# Design review: a minibinder for a Nudix hydrolase domain-containing protein

The target was a Nudix hydrolase domain-containing protein from Candidatus Cloacimonadota.

Target sequence: MKLIYCPQCGTKLVVRKEFVYENPVPVVAGVTFDSRGRILLIRRGIEPAKGLWALPSGFMEMDESPAVSIVREMKEETGLECDVENLIGVYHQKGWRYKSIIVLGYHLKTVGGKIVAGDDAVDVRYFAYDDLPEIPFTSHRHIIEDICYRKNERRDKKN

Starting binder sequence: SRIDVEAMTTAELKALNKRVIPQLWPLTDKGMGGLDPAEQREYDRLMALVERILAELARQAAQ

All structures, and all verdicts on whether a change strengthened or weakened binding, were computed rather than measured.

## 1. p.Lys18Asn and p.Leu54Met

In the binder, Lys18 of helix 1 lay against target Glu134, and Leu54 of helix 2 grazed target Leu52. The mutant was predicted to bind worse than the start. It could not be placed reliably on the target, leaving the cause unclear.

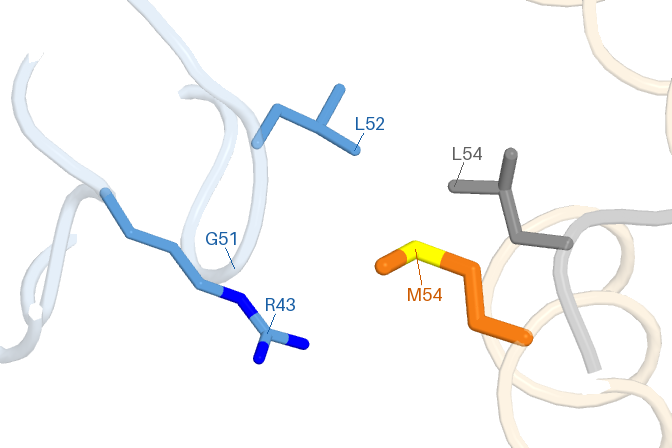
p.Leu54Met near target Gly51 and Leu52, with the old side chain gray, the new one orange and target residues blue. In every panel, a dashed line is a polar contact in that particular model; some don't hold up in repeat predictions, and the text doesn't count them.

## 2. p.Trp25Tyr and p.Thr28Tyr

On binder helix 1, Trp25 and Thr28 hydrogen-bonded to the target backbone at Ile135 and Pro136, respectively. Predicted binding was far weaker. No dependable pose emerged; tyrosine may have been too large to replace threonine, though either change could have been responsible.

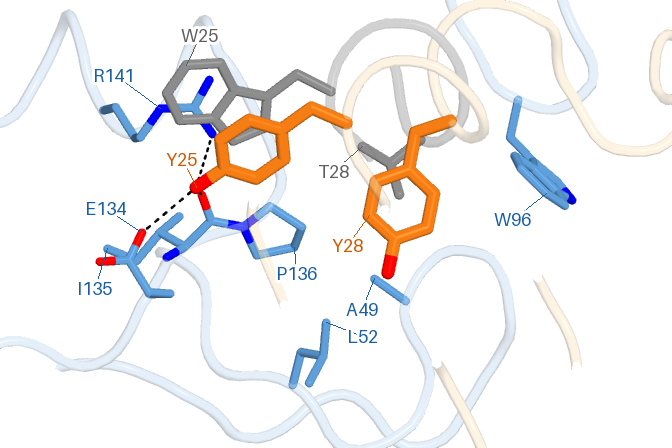
p.Trp25Tyr and p.Thr28Tyr near target Ile135, Pro136 and Arg141.

## 3. p.Ile21Leu and p.Lys30Phe

Binder Ile21 and Lys30, both in helix 1, touched target Glu134 and Gly95, respectively. This mutant was predicted to bind much more weakly. Its placement was uncertain, but a rigid ring plausibly fitted poorly where flexible lysine had lain.

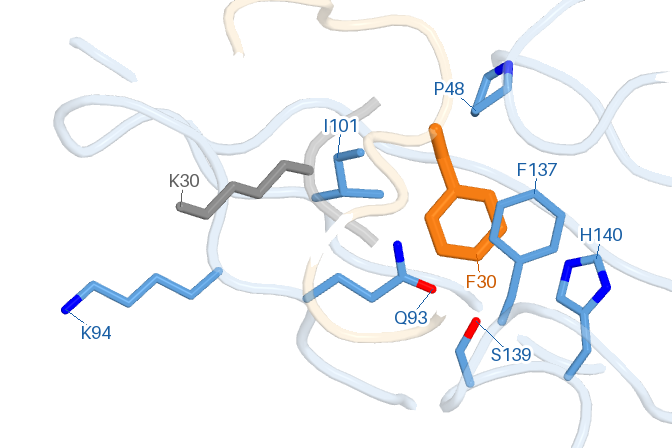
p.Lys30Phe overlaid on the earlier pose, near target Gln93, Lys94 and Ile101.

## 4. p.Asn17Ser and p.Asp29Ile

In helix 1, binder Asn17 brushed target Glu134, while binder Asp29 hydrogen-bonded to the backbone and side chain of target Thr138 and, through its own backbone, to target Gln93. The pair was predicted to be strongly deleterious. The complex was poorly defined, perhaps because isoleucine's side chain cannot accept hydrogen bonds.

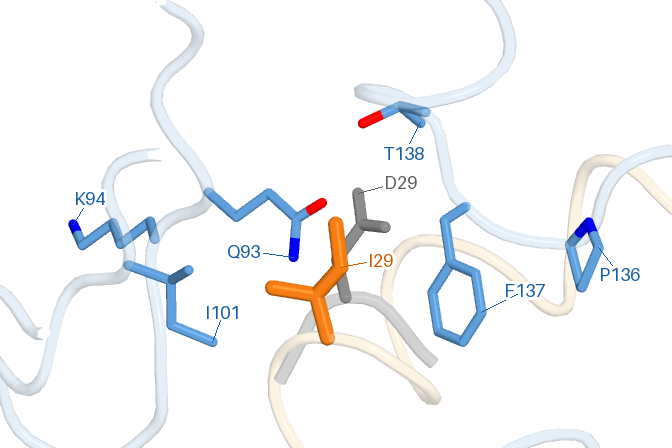
p.Asp29Ile overlaid on the earlier pose, near target Gln93 and Thr138.

## 5. p.Trp25Gln and p.Glu51His

Besides bonding to target Ile135, binder Trp25 rested against target Pro136, Thr138 and Arg141. Binder Glu51, in helix 2, had no steady partner. The mutant was predicted to bind better and became the running best.

Binder Gln25 kept the Ile135 bond and Pro136 contact with the target, suggesting that an amide could replace the indole as a donor. Binder His51 hydrogen-bonded to the backbone of target Lys50, and binder Val50 now met target Leu52. Neither change was tested alone.

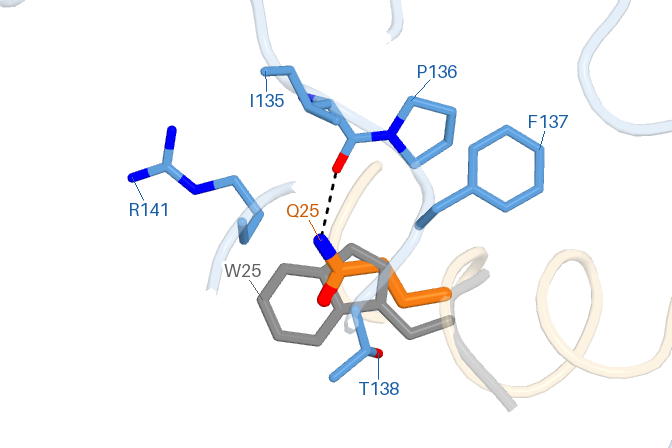
p.Trp25Gln beside target Ile135 and Pro136.

## 6. p.Asp29His and p.Met32Asn

Binder Asp29 held target Thr138, and binder Met32, late in helix 1, lay against target Glu47 and Pro48. The modelled interface deteriorated sharply. New contacts were unresolved; histidine may have disrupted the hydrogen bonds while asparagine gave up nonpolar packing.

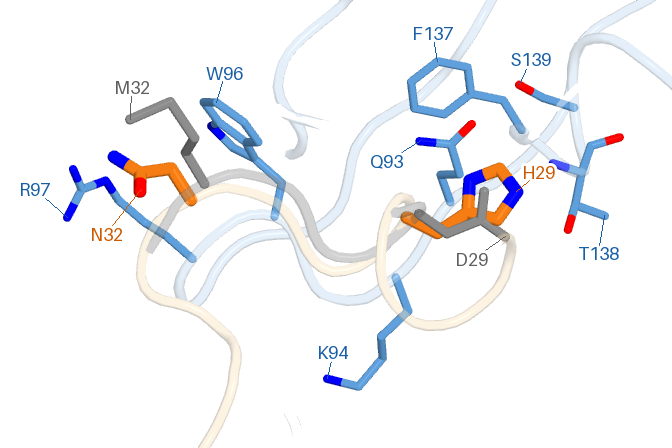
p.Asp29His and p.Met32Asn overlaid on the earlier pose, near target Gln93, Trp96 and Thr138.

## 7. p.Asn17Asp and p.Leu54Val

Binder Asn17 and Leu54 only skimmed target Glu134 and Leu52, respectively. Predicted binding was weaker than for the running best. Binder Asp17 still grazed the target glutamate, possibly with charge repulsion, and the shorter Val54 had no steady target contact.

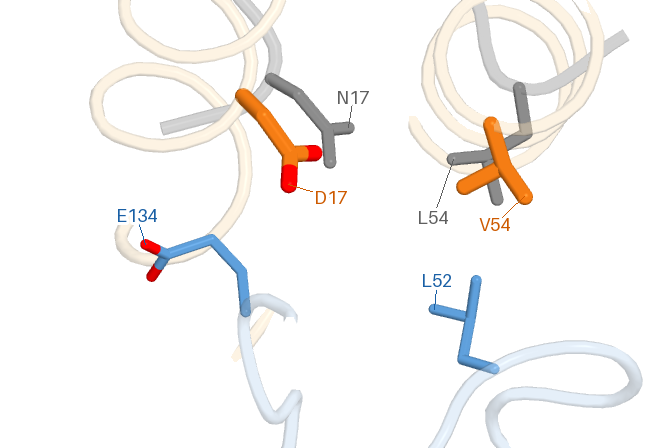
p.Asn17Asp and p.Leu54Val with target Glu134 and Leu52.

## 8. p.Asp29Thr and p.Met32Asp

These changes replaced the binder side chains that bonded to target Thr138 and leaned on target Glu47 and Pro48. The mutant was predicted to bind far worse. No pose was trustworthy, but threonine probably mimicked the carboxylate poorly, and target Glu47 may have repelled the new aspartate.

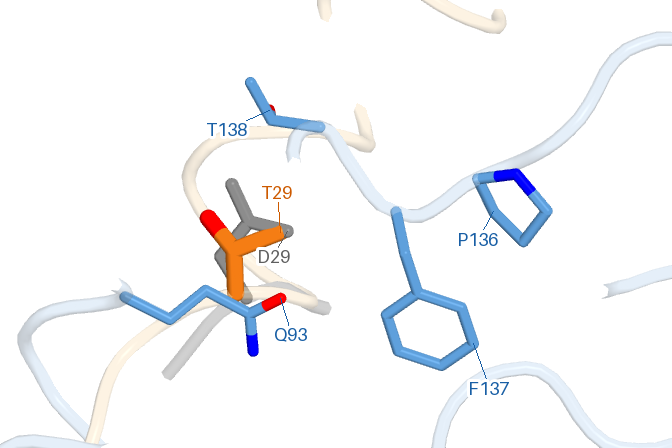
p.Asp29Thr overlaid on the earlier pose, near target Gln93 and Thr138.

## 9. p.Lys18Gln and p.Thr28Val

Binder Lys18 touched target Glu134. Binder Thr28 sat among target Pro48, Ala49, Pro136 and Phe137, bonding to the Pro136 backbone. Together the changes were predicted to be deleterious.

Valine, similar in shape but lacking the hydroxyl, kept the packing and lost the bond, a likely cost. Binder Gln18 only brushed target Glu134, and binder Met32 lost contact with target Glu47.

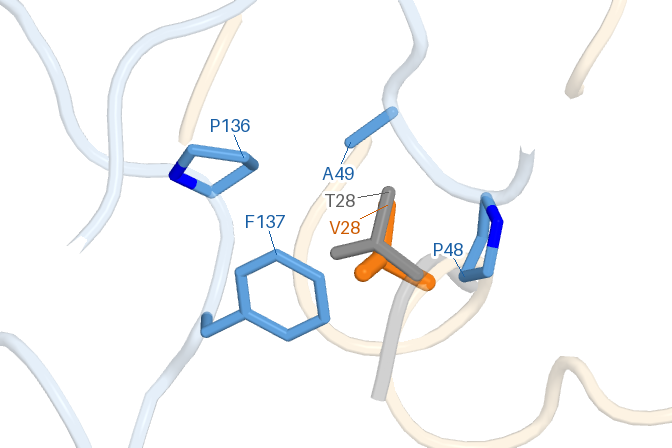
p.Thr28Val among target Pro48, Ala49, Pro136 and Phe137.

## 10. p.Lys18Leu and p.Asp29Gln

Binder Lys18 offered a positive charge beside target Glu134, and binder Asp29 engaged target Gln93 and Thr138. Predicted binding was much weaker. The binding mode was unclear; glutamine may have been too long to reproduce aspartate's bonds.

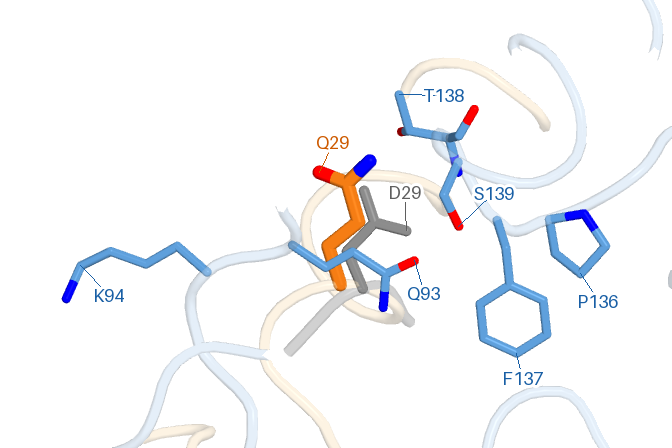
p.Asp29Gln overlaid on the earlier pose, near target Gln93 and Thr138.

## 11. p.Gly31Ala and p.Tyr43Ala

Binder Gly31, in helix 1, grazed target Pro48 and Trp96. Binder Tyr43, in helix 2, hydrogen-bonded to target Glu47 and the backbone of target Ala49. The modelled interface deteriorated greatly. No reliable arrangement was found, plausibly because the tyrosine's ring and bonds were gone.

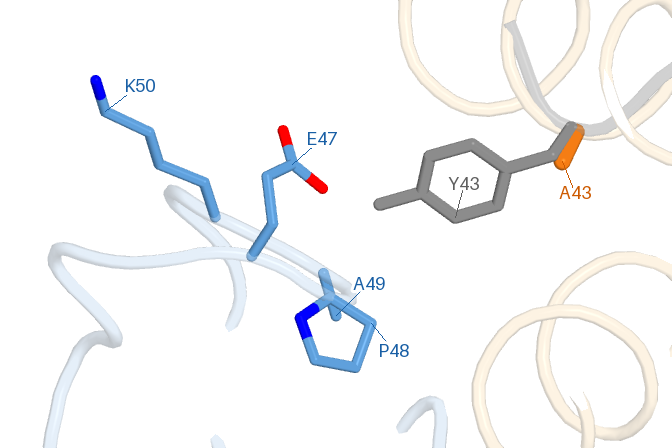
p.Tyr43Ala overlaid on the earlier pose, near target Glu47 and Ala49.

## 12. p.Asp29Asn and p.Gly31Met

Binder Asp29 bonded to target Thr138, while binder Gly31 lay near target Pro48 and Trp96. This mutant was predicted to bind more weakly. Its position was uncertain, and either the lost charge or the added bulk could have contributed.

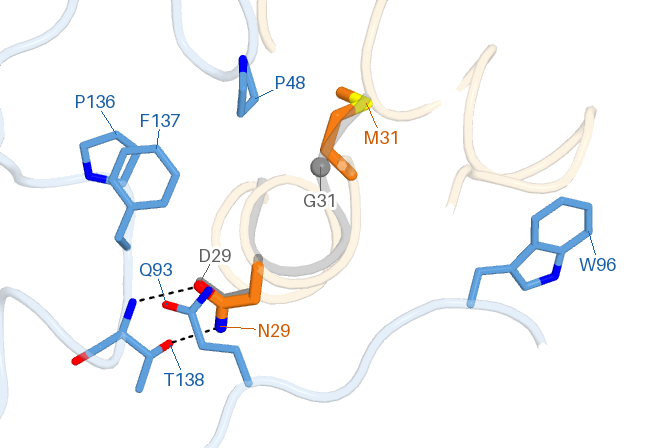
p.Asp29Asn and p.Gly31Met near target Pro48, Trp96 and Thr138.

## 13. p.Lys18Glu and p.Leu54Phe

Binder Lys18 rested on target Glu134, and binder Leu54 lightly touched target Leu52. The combination was predicted to be highly deleterious. Contacts could not be assigned, though repulsion between the glutamates or crowding by the ring was possible.

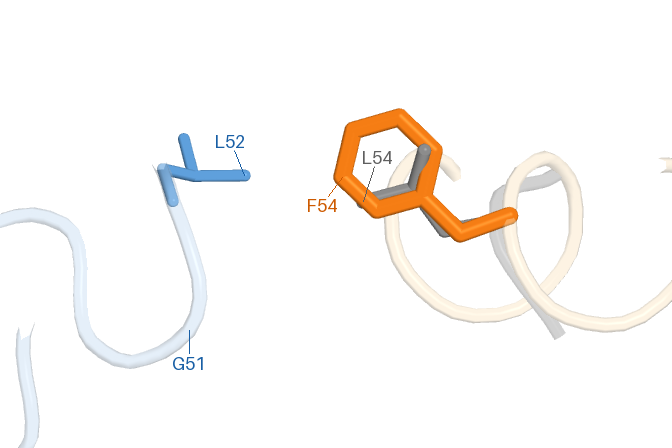
p.Leu54Phe beside target Gly51 and Leu52.

## 14. p.Gln25Asp and p.Asp29Ile

Binder Gln25 and Asp29 hydrogen-bonded to target Ile135 and Thr138, respectively. The mutant was predicted to bind far worse. It found no convincing pose, probably because aspartate could not donate to a backbone carbonyl and isoleucine offered no polar group.

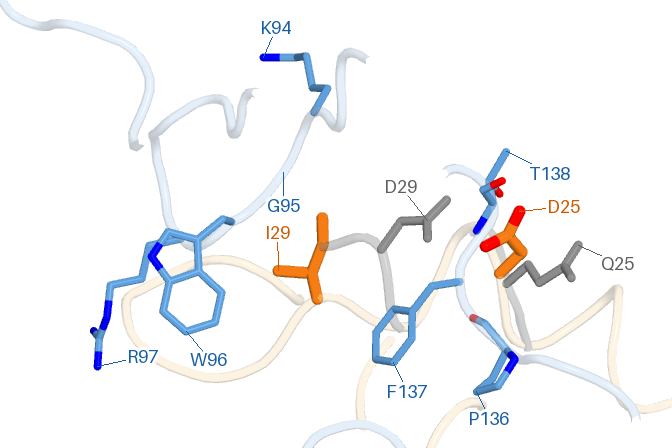
p.Gln25Asp and p.Asp29Ile overlaid on the earlier pose, near target Pro136 and Thr138.

## 15. p.Ile21Phe and p.Gly31Ala

Binder Ile21 reached only target Glu134, and binder Gly31 scarcely met target Pro48 and Trp96. Predicted binding was stronger, and both changes entered the running best.

Binder Phe21 spanned target Leu52, Glu134, Ile135 and Pro136, while binder Ala31 settled against target Pro48. Binder Met32 exchanged target Glu47 for Phe59 and Ile101, and binder Lys18 lost its packing against target Glu134. Broader nonpolar contact likely explained the gain. Alanine's acceptance here also pointed to p.Tyr43Ala as the main liability in mutant 11.

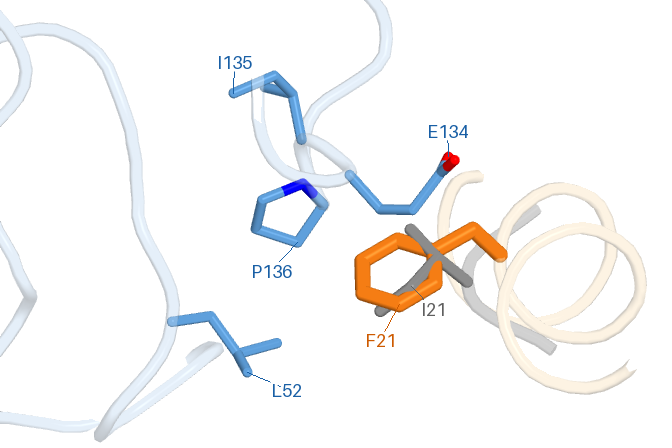
p.Ile21Phe with target Leu52, Glu134, Ile135 and Pro136.

## 16. p.Phe21Gln and p.Met47Gln

Binder Phe21 bridged target Leu52 and the Glu134–Pro136 loop; binder Met47, in helix 2, covered target Ala49 and Leu52. The modelled interface deteriorated severely. The pose became uncertain, consistent with polar amides being ill suited to a largely nonpolar patch.

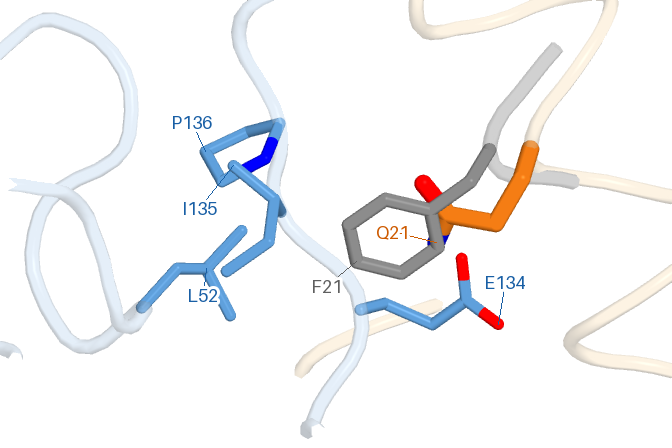
p.Phe21Gln near target Leu52 and Pro136.

## 17. p.Gly33Thr and p.Asp36Glu

Binder Gly33, late in helix 1, skimmed target Trp96 and Lys99, and Asp36, in the binder's loop, lay against that tryptophan. The mutant was predicted to bind more tightly and became the running best.

Binder Thr33 hydrogen-bonded to the backbone of target Trp96 and touched target Lys99 and Ile101. Binder Glu36 kept the tryptophan contact, added a hydrogen bond to it and formed a salt bridge with target Arg97, presumably through its longer reach. Either change or both could have driven the gain.

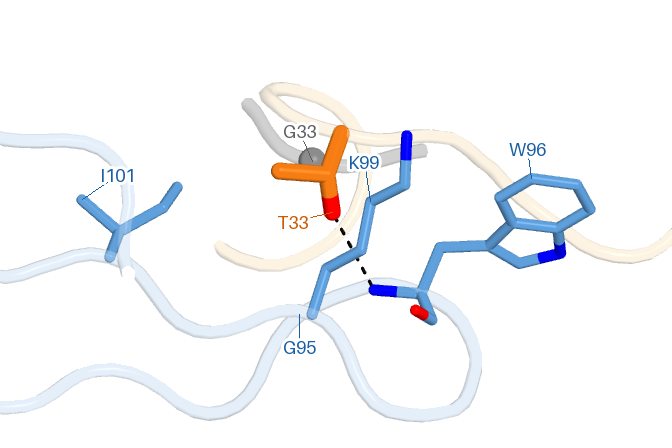
p.Gly33Thr with target Trp96, Lys99 and Ile101.

## 18. p.Phe21Leu and p.Leu35Lys

Binder Phe21 lay across target Leu52 and Glu134–Pro136, while Leu35, in the binder's loop, grazed target Trp96. Predicted binding was far weaker. Binder Leu21 kept target Glu134 and Pro136 but missed Leu52 and Ile135, and binder Asp29 lost its packing against target Thr138. Binder Lys35 still grazed the tryptophan, so losing the ring seemed the likelier cause.

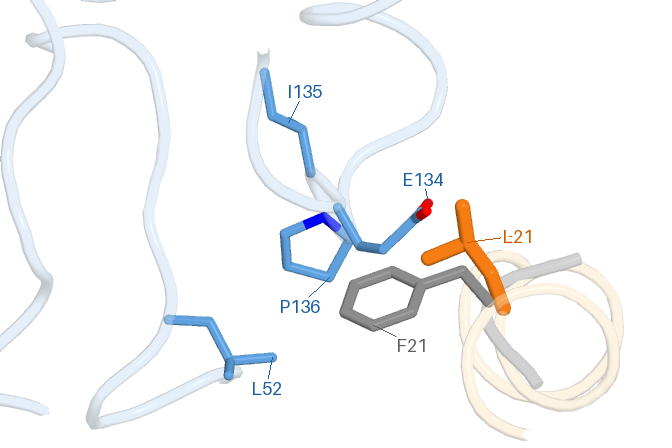
p.Phe21Leu with target Leu52, Glu134, Ile135 and Pro136.

## What this target wants from a binder

Mutant 17 was the overall best and was predicted to bind far better than the start, with a confidently modelled interface. It carried p.Ile21Phe, p.Trp25Gln, p.Gly31Ala, p.Gly33Thr, p.Asp36Glu and p.Glu51His.

Final binder sequence: SRIDVEAMTTAELKALNKRVFPQLQPLTDKAMTGLEPAEQREYDRLMALVHRILAELARQAAQ

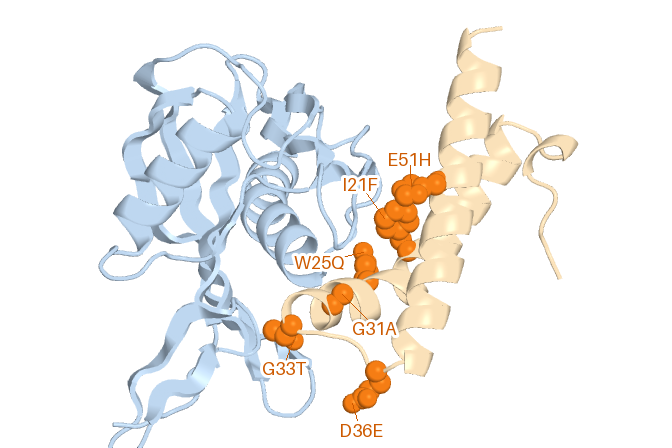
The final complex, with the target pale blue, the binder pale orange and side chains differing from the start as orange spheres.

The predictions favored a binder whose first helix followed target Glu134–Thr138, with an aromatic ring at position 21, a hydrogen-bond donor at 25, a small hydroxyl-bearing side chain at 28 and aspartate at 29. Further along the binder, they favored small Ala31 and nonpolar Met32 against target Pro48, then Thr33 and Glu36 as polar partners for target Trp96 and Arg97. On binder helix 2, Tyr43 and His51 supplied hydrogen bonds, while Met47 and Val50 covered target Leu52.

Changes always came in pairs, so preferences at single positions remained inferences. Within that limit, the predictions argued against replacing binder Asp29, shrinking Phe21 or Tyr43, making Met32 or Met47 polar, and placing bulky side chains at 28, 30 or 31. Every mutant that altered binder Lys18 or Leu54 was also predicted to bind worse, although their sparse contacts did not fully explain why.